Student: The target is a Mut7-C RNAse domain-containing protein from Myxococcota.

Target sequence: MAARFFCDAMLGGLSRWLRAAGYDAAFVHGIDDGVLVRRAGEEARIVLTSDAGIFERNVVKSGTVRAVWVPRATPPVDQLAHVFKELGLAAREARCMACGGELRETPKDDVAHLAPPRSFAAYDRFWTCASCSKLYWRGTHWARIVGSLEAVGL

Starting minibinder: MSEEEREEEEEEEAEKEEERDMLLDEIKWLIEDIYNELYSVKKHSGGIDPKVIIIILSKIIQIIRKLIKIIELLQ

Predicted complex (target, then binder):
């Protein structure tokens, strides 16, 4: 069973890259630290944080909620590499970068209303997020995402 | 215009469209990052760390450059 994450309010970039690398990573703008830790416990998520104060909380000290330190002053892709190394993770099939939902291949005719017209004409295979309906295809943007993961060893 | 020239023009326009879409997503992500940095400033009452100001300004400059590129791709 793959690890699931909750990124603290300063780690929005990391949450997007975790999703690109195939992991369920929650992120909530401006979330209070107490709410973050409580929800991570309820949802069985590992807390990723640059806030040392989270490690002083009783449920984190006891091990009931696991937290992993993430350096704040590094680019999100390097933060991803750090988390992968720390937890021994392997890359998986990508998830929606916007919300973390599962991507499902969707018939081209069903996405005509979502796809940019020229990309629709140029590509045959499309995926949509099961949760937020964001559209994906394996074009130039996708290639850049994959290249960035490869550049950090993923 | 030959069929080959038409296909090349259509392919070029598809690449421009995709690049514009990518730039828009990156801009949206940069805006979110700035918002989170501003939240950090509100959380700390002891004044603004100059490093945070530099980070925010750098992201704003990146947004402006990406907007300019989008406009150029409409050419």
């Amino acid at each position: 069973m793959a690890a699931r994450f909750f990124c603290d309010a300063m780690l929005g970039g990391l949450s997007r890259w975790l999703r690109a690398a195939g992991y369920d990573a929650a992120f909530v703008h401006g979330i209070d630290d107490g709410v973050l830790v409580r929800r991570a416990g309820e949802e069985a998520r590992i807390v990723l944080t640059s806030d040392a104060g989270i490690f002083e909380r009783n449920v984190v000290k006891s091990g009931t909620v696991r937290a992993v330190w993430v350096p704040r002053a590094t680019p999100p892709v390097d933060q991803l590499a750090h988390v992968f190394k720390e937890l021994g993770l392997a890359a998986r099939e990508a998830r929606c970068m916007a919300c973390g939902g599962e991507l499902r291949e969707t018939p081209k005719d069903d996405v005509a209303h979502l796809a940019p017209p020229r990309s629709f004409a140029a590509y045959d295979r499309f995926w949509t997020c099961a949760s937020c309906s964001k559209l994906y295809w394996r074009g130039t943007h996708w290639a850049r995402i994959v290249g960035s993961l490869e550049a950090v060893g993923l | 215009m030959s069929e080959e020239e038409r296909e090349e023009e259509e392919e070029e326009e598809a690449e421009k469209e995709e690049e514009r879409d990518m730039l828009l997503d990156e801009i949206k992500w940069l805006i979110e990052d700035i918002y989170n940095e501003l939240y950090s400033v509100k959380k700390h009452s002891g004044g603004i760390d100059p490093k945070v100001i530099i980070i925010i300004l750098s992201k704003i400059i990146q947004i402006i450059r990406k907007l300019i590129k989008i406009i150029e791709l409409l050419q």

All structures and binding effects here are computed predictions, with no experimental measurements behind them.

What does the binder swap M22A do in the first round?

Tutor: It is predicted to strengthen binding and becomes the baseline. Methionine, on the binder's first helix, rests against target H141 and R144, while alanine keeps only H141. Binder E26 now forms a salt bridge with R144, and binder E17 with target R118, though binder D25 loses its bridge to target K134. The smaller side chain may leave R144 freer to meet an acidic partner.

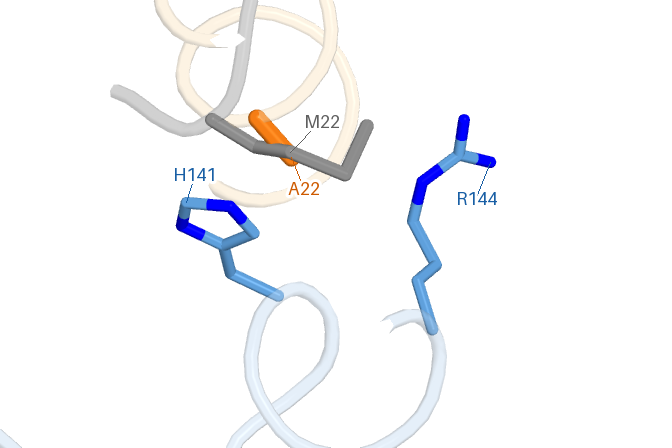
M22A beside target H141 and R144, with the old side chain gray, the new one orange and target residues blue. In every panel, a dashed line is a polar contact in that particular model; the text follows the consensus of the predictions, so the two can differ.

Student: What about E15Y?

Tutor: It is computed to be neutral, so the baseline stays. Glutamate only grazes target T140, whereas tyrosine sits against it, and binder E19 gains a salt bridge to target R144. These added contacts bring no clear benefit.

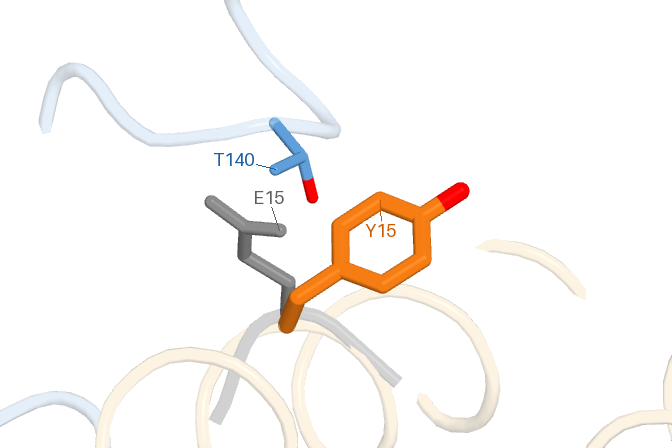
E15Y with target T140.

Student: How does Y35V fare?

Tutor: It is predicted to weaken binding and is dropped. The tyrosine just brushes target H29, and the valine version cannot be placed reliably. So light a contact does not explain the loss.

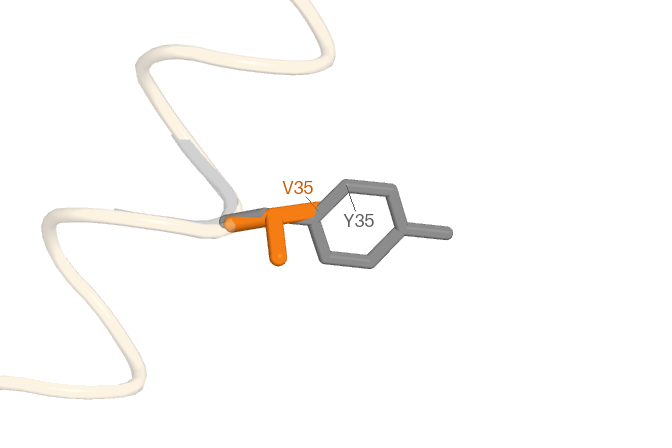
Y35V, with no target residue near enough to be drawn.

Student: And A14E together with E15K?

Tutor: Predicted binding is about the same, and neither is kept. Binder position 14 still leans on target R118, and position 15 still skims target T140. Elsewhere, binder W29 gains contact with target H141, while binder E18 loses hydrogen bonds to target S119 and W137, so gains and losses may cancel.

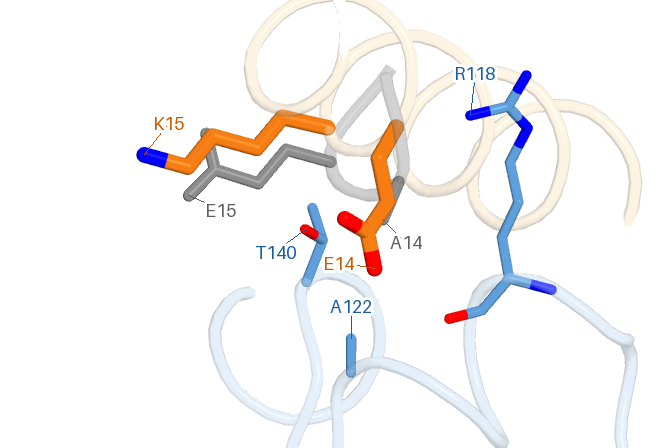
A14E and E15K with target R118, A122 and T140.

Student: The next round pairs E18F with A22N. What happens?

Tutor: The pair is computed to be strongly unfavorable, so the baseline stands. Binder E18 hydrogen-bonds to target S119, Y123, W137 and T140, and binder A22 lies against target H141. Neither replacement has a dependable modelled position. Phenylalanine's side chain cannot make those hydrogen bonds, which is a plausible cause, but A22N could contribute too.

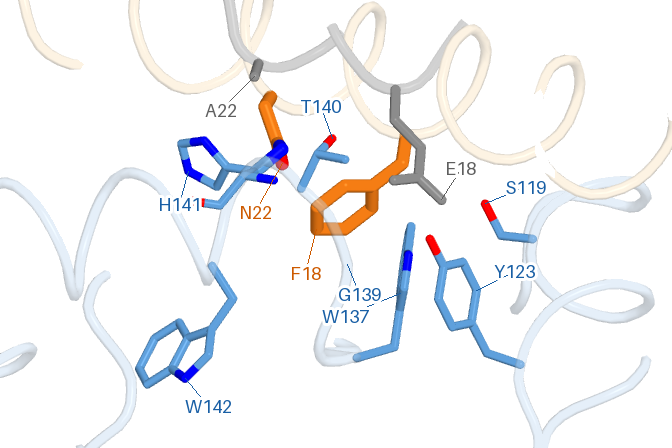
E18F and A22N with target residues including S119, Y123, W137, T140 and H141.

Student: What comes of W29G?

Tutor: It is predicted to weaken binding greatly and is discarded. Tryptophan lies against target R16 and M97, and with glycine no trustworthy bound arrangement emerges. Glycine removes a broad packing surface and tends to destabilize helices, and either effect could matter.

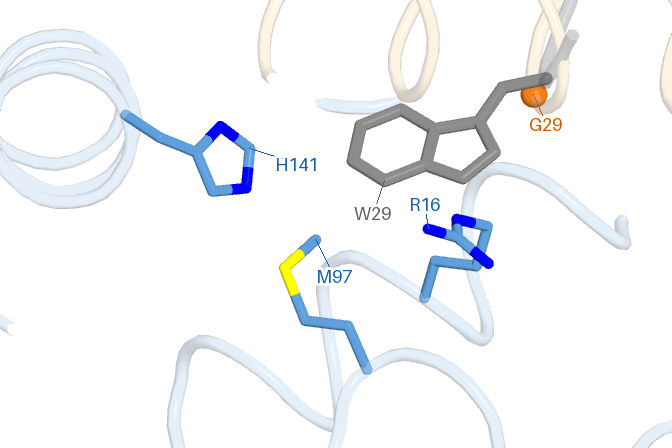
W29G with target R16, M97 and H141.

Student: How about D21Y?

Tutor: This swap is computed to be favorable and joins M22A in the baseline. Aspartate has no lasting target contact, but tyrosine reaches target P116 and W137. Proline and tryptophan rings are good partners for an aromatic side chain, so covering them probably helps. Nearby, binder E17 trades its salt bridge with target R118 for hydrogen bonds to the target backbone at R118 and S119.

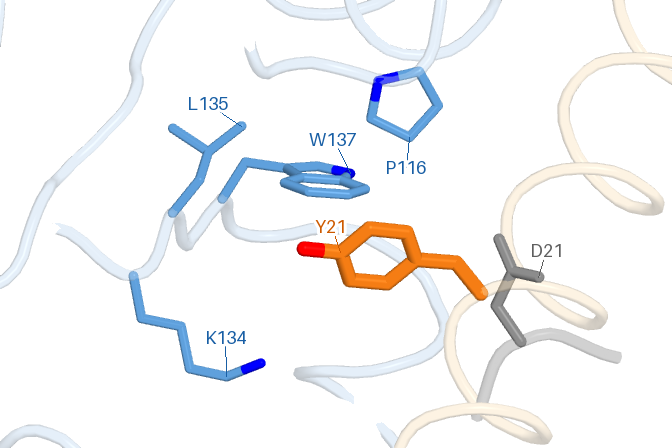
D21Y with target P116, K134, L135 and W137.

Student: What does E18F do when combined with E19D?

Tutor: Together they are predicted to weaken binding sharply, and both are rejected. Binder F18 contacts target W137, R138, G139 and H141, but glutamate's hydrogen bonds to target Y123 and T140 are gone, and binder Y21 loses contact with W137. Binder D19 preserves the salt bridge to target R144. That points toward E18F as the problem, although no round tests it alone.

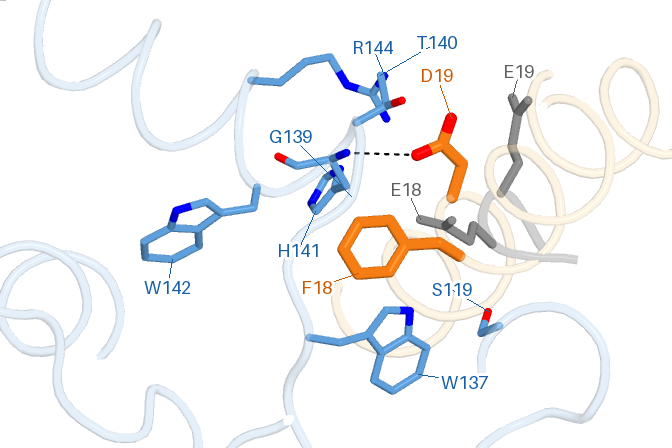
E18F and E19D with target residues including W137, G139, T140, H141 and R144.

Student: And E32S with D33A?

Tutor: That combination is computed to be unfavorable, so both acids stay. Each forms a salt bridge with target R16 in the baseline. Afterward, serine only brushes target H29, alanine has no consistent partner, and binder W29 loses contact with target M97. Removing the negative charge around R16 is the likely cost, though the swaps' separate shares are unknown.

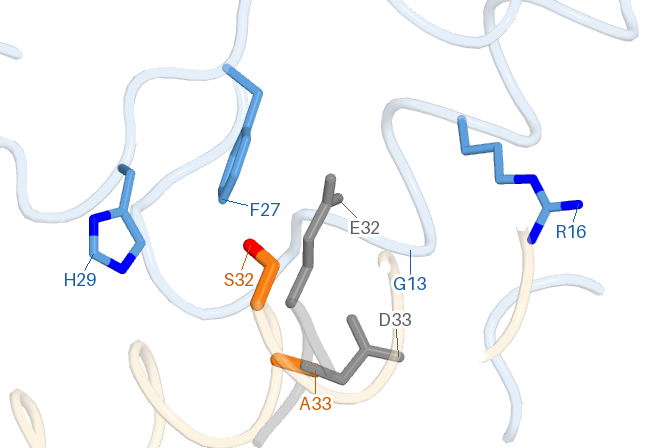
E32S and D33A with target G13, R16, F27 and H29.

Student: What is the outcome for Y21W?

Tutor: Predicted binding is essentially unchanged, and the baseline keeps tyrosine. Tryptophan covers the same target residues, P116 and W137. This patch seems to accept either aromatic side chain, with no reward for the larger one.

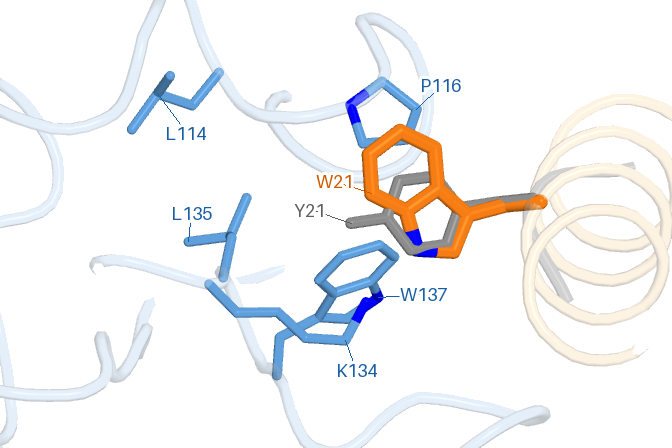
Y21W with target L114, P116, K134, L135 and W137.

Student: How does E18D turn out?

Tutor: It is predicted to strengthen binding and is carried forward. Aspartate retains the hydrogen bonds to target Y123 and T140 and also bonds to target W137. Binder D25 gains contact with target H141, and binder W29 with target I145. Aspartate offers the same charge on a shorter side chain, which may let the helix settle more snugly against this polar site.

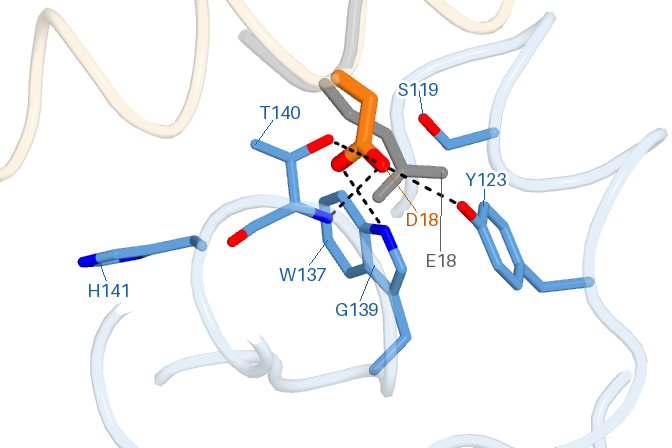
E18D with target S119, Y123, W137, G139, T140 and H141.

Student: What about E17Y plus Y35F?

Tutor: They are computed to be highly unfavorable, and the baseline holds. Binder Y17 still lies against target P116 and R118, but lacks glutamate's hydrogen bonds to target S119 and the backbone of R118 and S119. Binder F35, without the tyrosine hydroxyl, loses the hydrogen bond that Y35 makes to target H29 in this baseline. Binder E13 and A14 also lose contact with R118. Both swaps remove polar interactions, so either or both could be responsible.

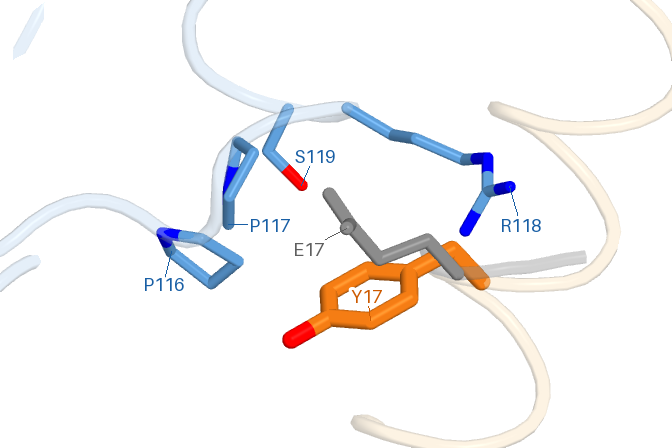
E17Y with target P116, P117, R118 and S119.

Student: What happens with A14V and S40G?

Tutor: The pair is computed to be favorable, and both enter the baseline. Valine keeps alanine's contact with target R118 and extends to target A122, while binder E10 gains a salt bridge to R118. Serine rests against target M10, whereas glycine only skims M10 and target R72. The extra nonpolar contact from valine is a reasonable explanation, but this round cannot separate the swaps.

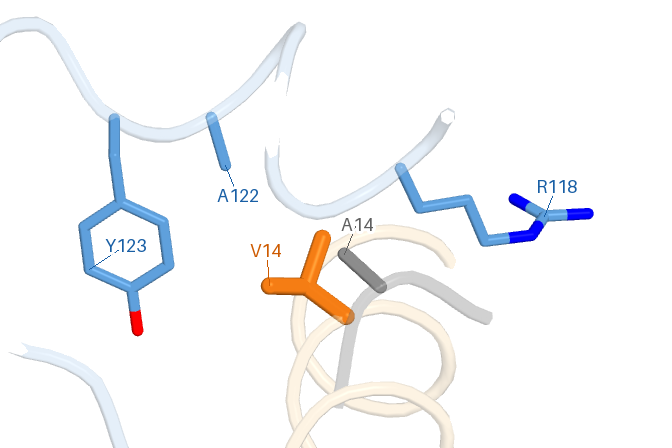
A14V with target R118, A122 and Y123.

Student: And N36Y with K59Y?

Tutor: These are predicted to strengthen binding, and both are adopted. Asparagine contacts target F27 and hydrogen-bonds to target H29. Binder Y36 gives up that bond but spreads across target M10, G12, G13, F27 and H29, where the glycines may leave room for a flat ring. On the binder's second helix, K59 has no steady partner, and Y59 lightly touches target T74, P75 and P76. Binder E37 loses its salt bridge to target R72. The contacts suggest Y36 matters more, but neither swap is tested alone.

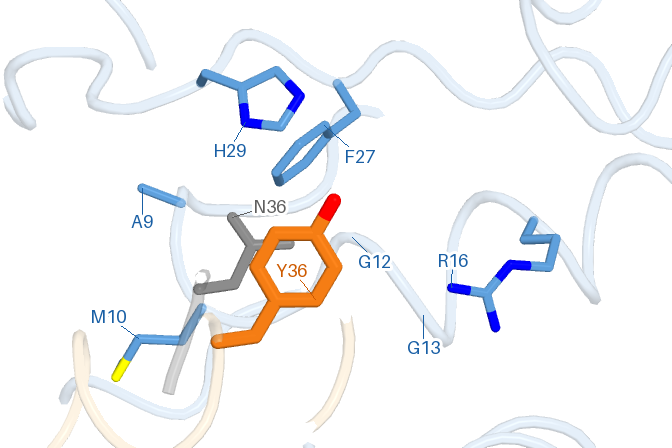
N36Y with target residues including M10, G12, G13, F27 and H29.

Student: What does K51E do?

Tutor: It is computed to be neutral, so lysine stays. Either side chain at this second-helix position only grazes target A73, which may be why reversing the charge matters so little.

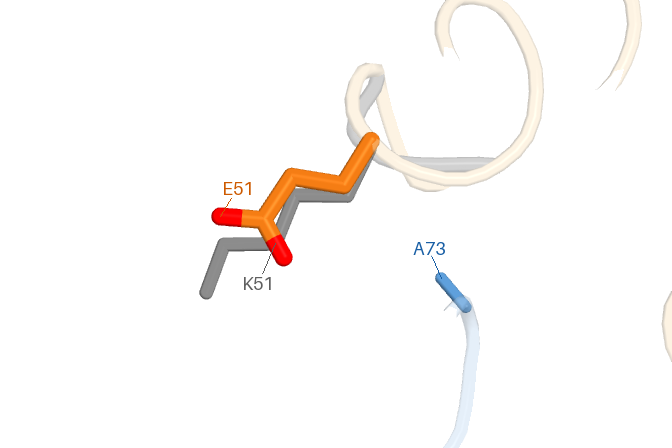
K51E with target A73.

Student: How does E37A fare?

Tutor: It is predicted to weaken binding and is not kept. Glutamate is in faint contact with target A73 and T74, and alanine has no stable contact. Elsewhere, binder Y36, Y39 and I55 lose their contacts with target M10, G30 and P75, respectively, though binder V52 gains target A73. E37's own contacts explain little, so the cost may come indirectly through its neighbors.

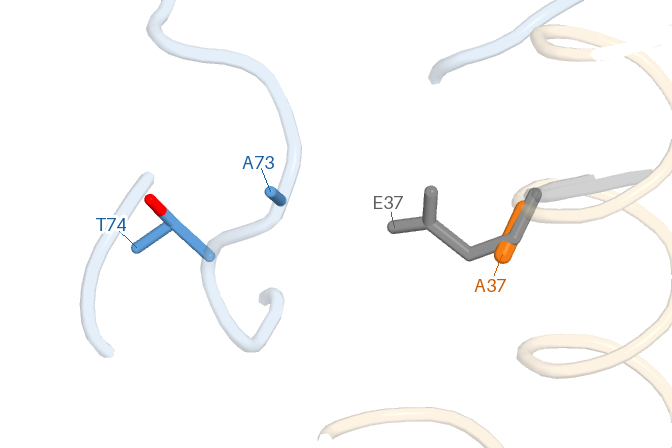
E37A with target A73 and T74.

Student: Which design comes out best overall?

Tutor: The one carrying A14V, E18D, D21Y, M22A, N36Y, S40G and K59Y. It is predicted to bind far better than the starting design, and its interface is modelled with confidence.

Its sequence is: MSEEEREEEEEEEVEKEDERYALLDEIKWLIEDIYYELYGVKKHSGGIDPKVIIIILSYIIQIIRKLIKIIELLQ

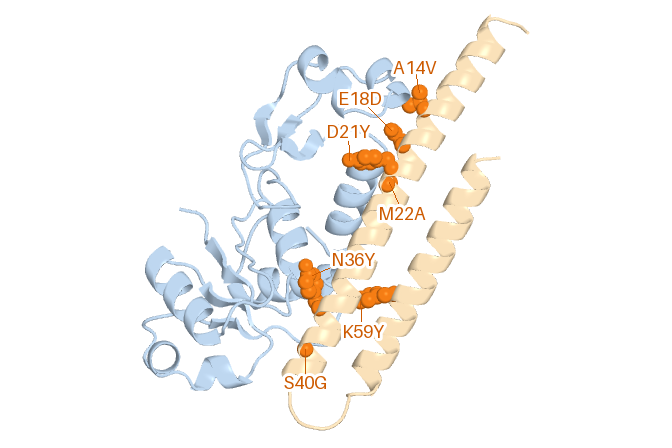
The whole final complex, with the target pale blue, the binder pale orange and side chains that differ from the start as orange spheres.

Student: So what does this target want from a binder?

Tutor: The predictions favor a long helix that mixes acidic and aromatic side chains. Binder E17 hydrogen-bonds to target R118 and S119, and binder position 18 suits an acid, preferably aspartate, facing target S119, Y123, W137 and T140. Binder E32 and D33 pair with target R16, while binder E19 and E26 pair with target R144.

For packing, they favor tyrosine or tryptophan at binder position 21 against target P116 and W137, and tryptophan at position 29 against target R16, W17, M97, H141 and I145. Alanine is preferred to methionine at position 22. Tyrosine at 36, over target M10, G12, G13, F27 and H29, and valine at 14, beside target R118 and A122, also look useful, though each arrives with a second swap.

The predictions argue against glycine at binder position 29, valine at 35 and alanine at 37. From paired swaps, they also caution against aromatic rings at 17 or 18 and against removing the acids at 32 and 33 together. Binder positions 15 and 51 appear tolerant of the swaps tried, but as 35 and 37 show, a light contact does not guarantee that a residue is free to change.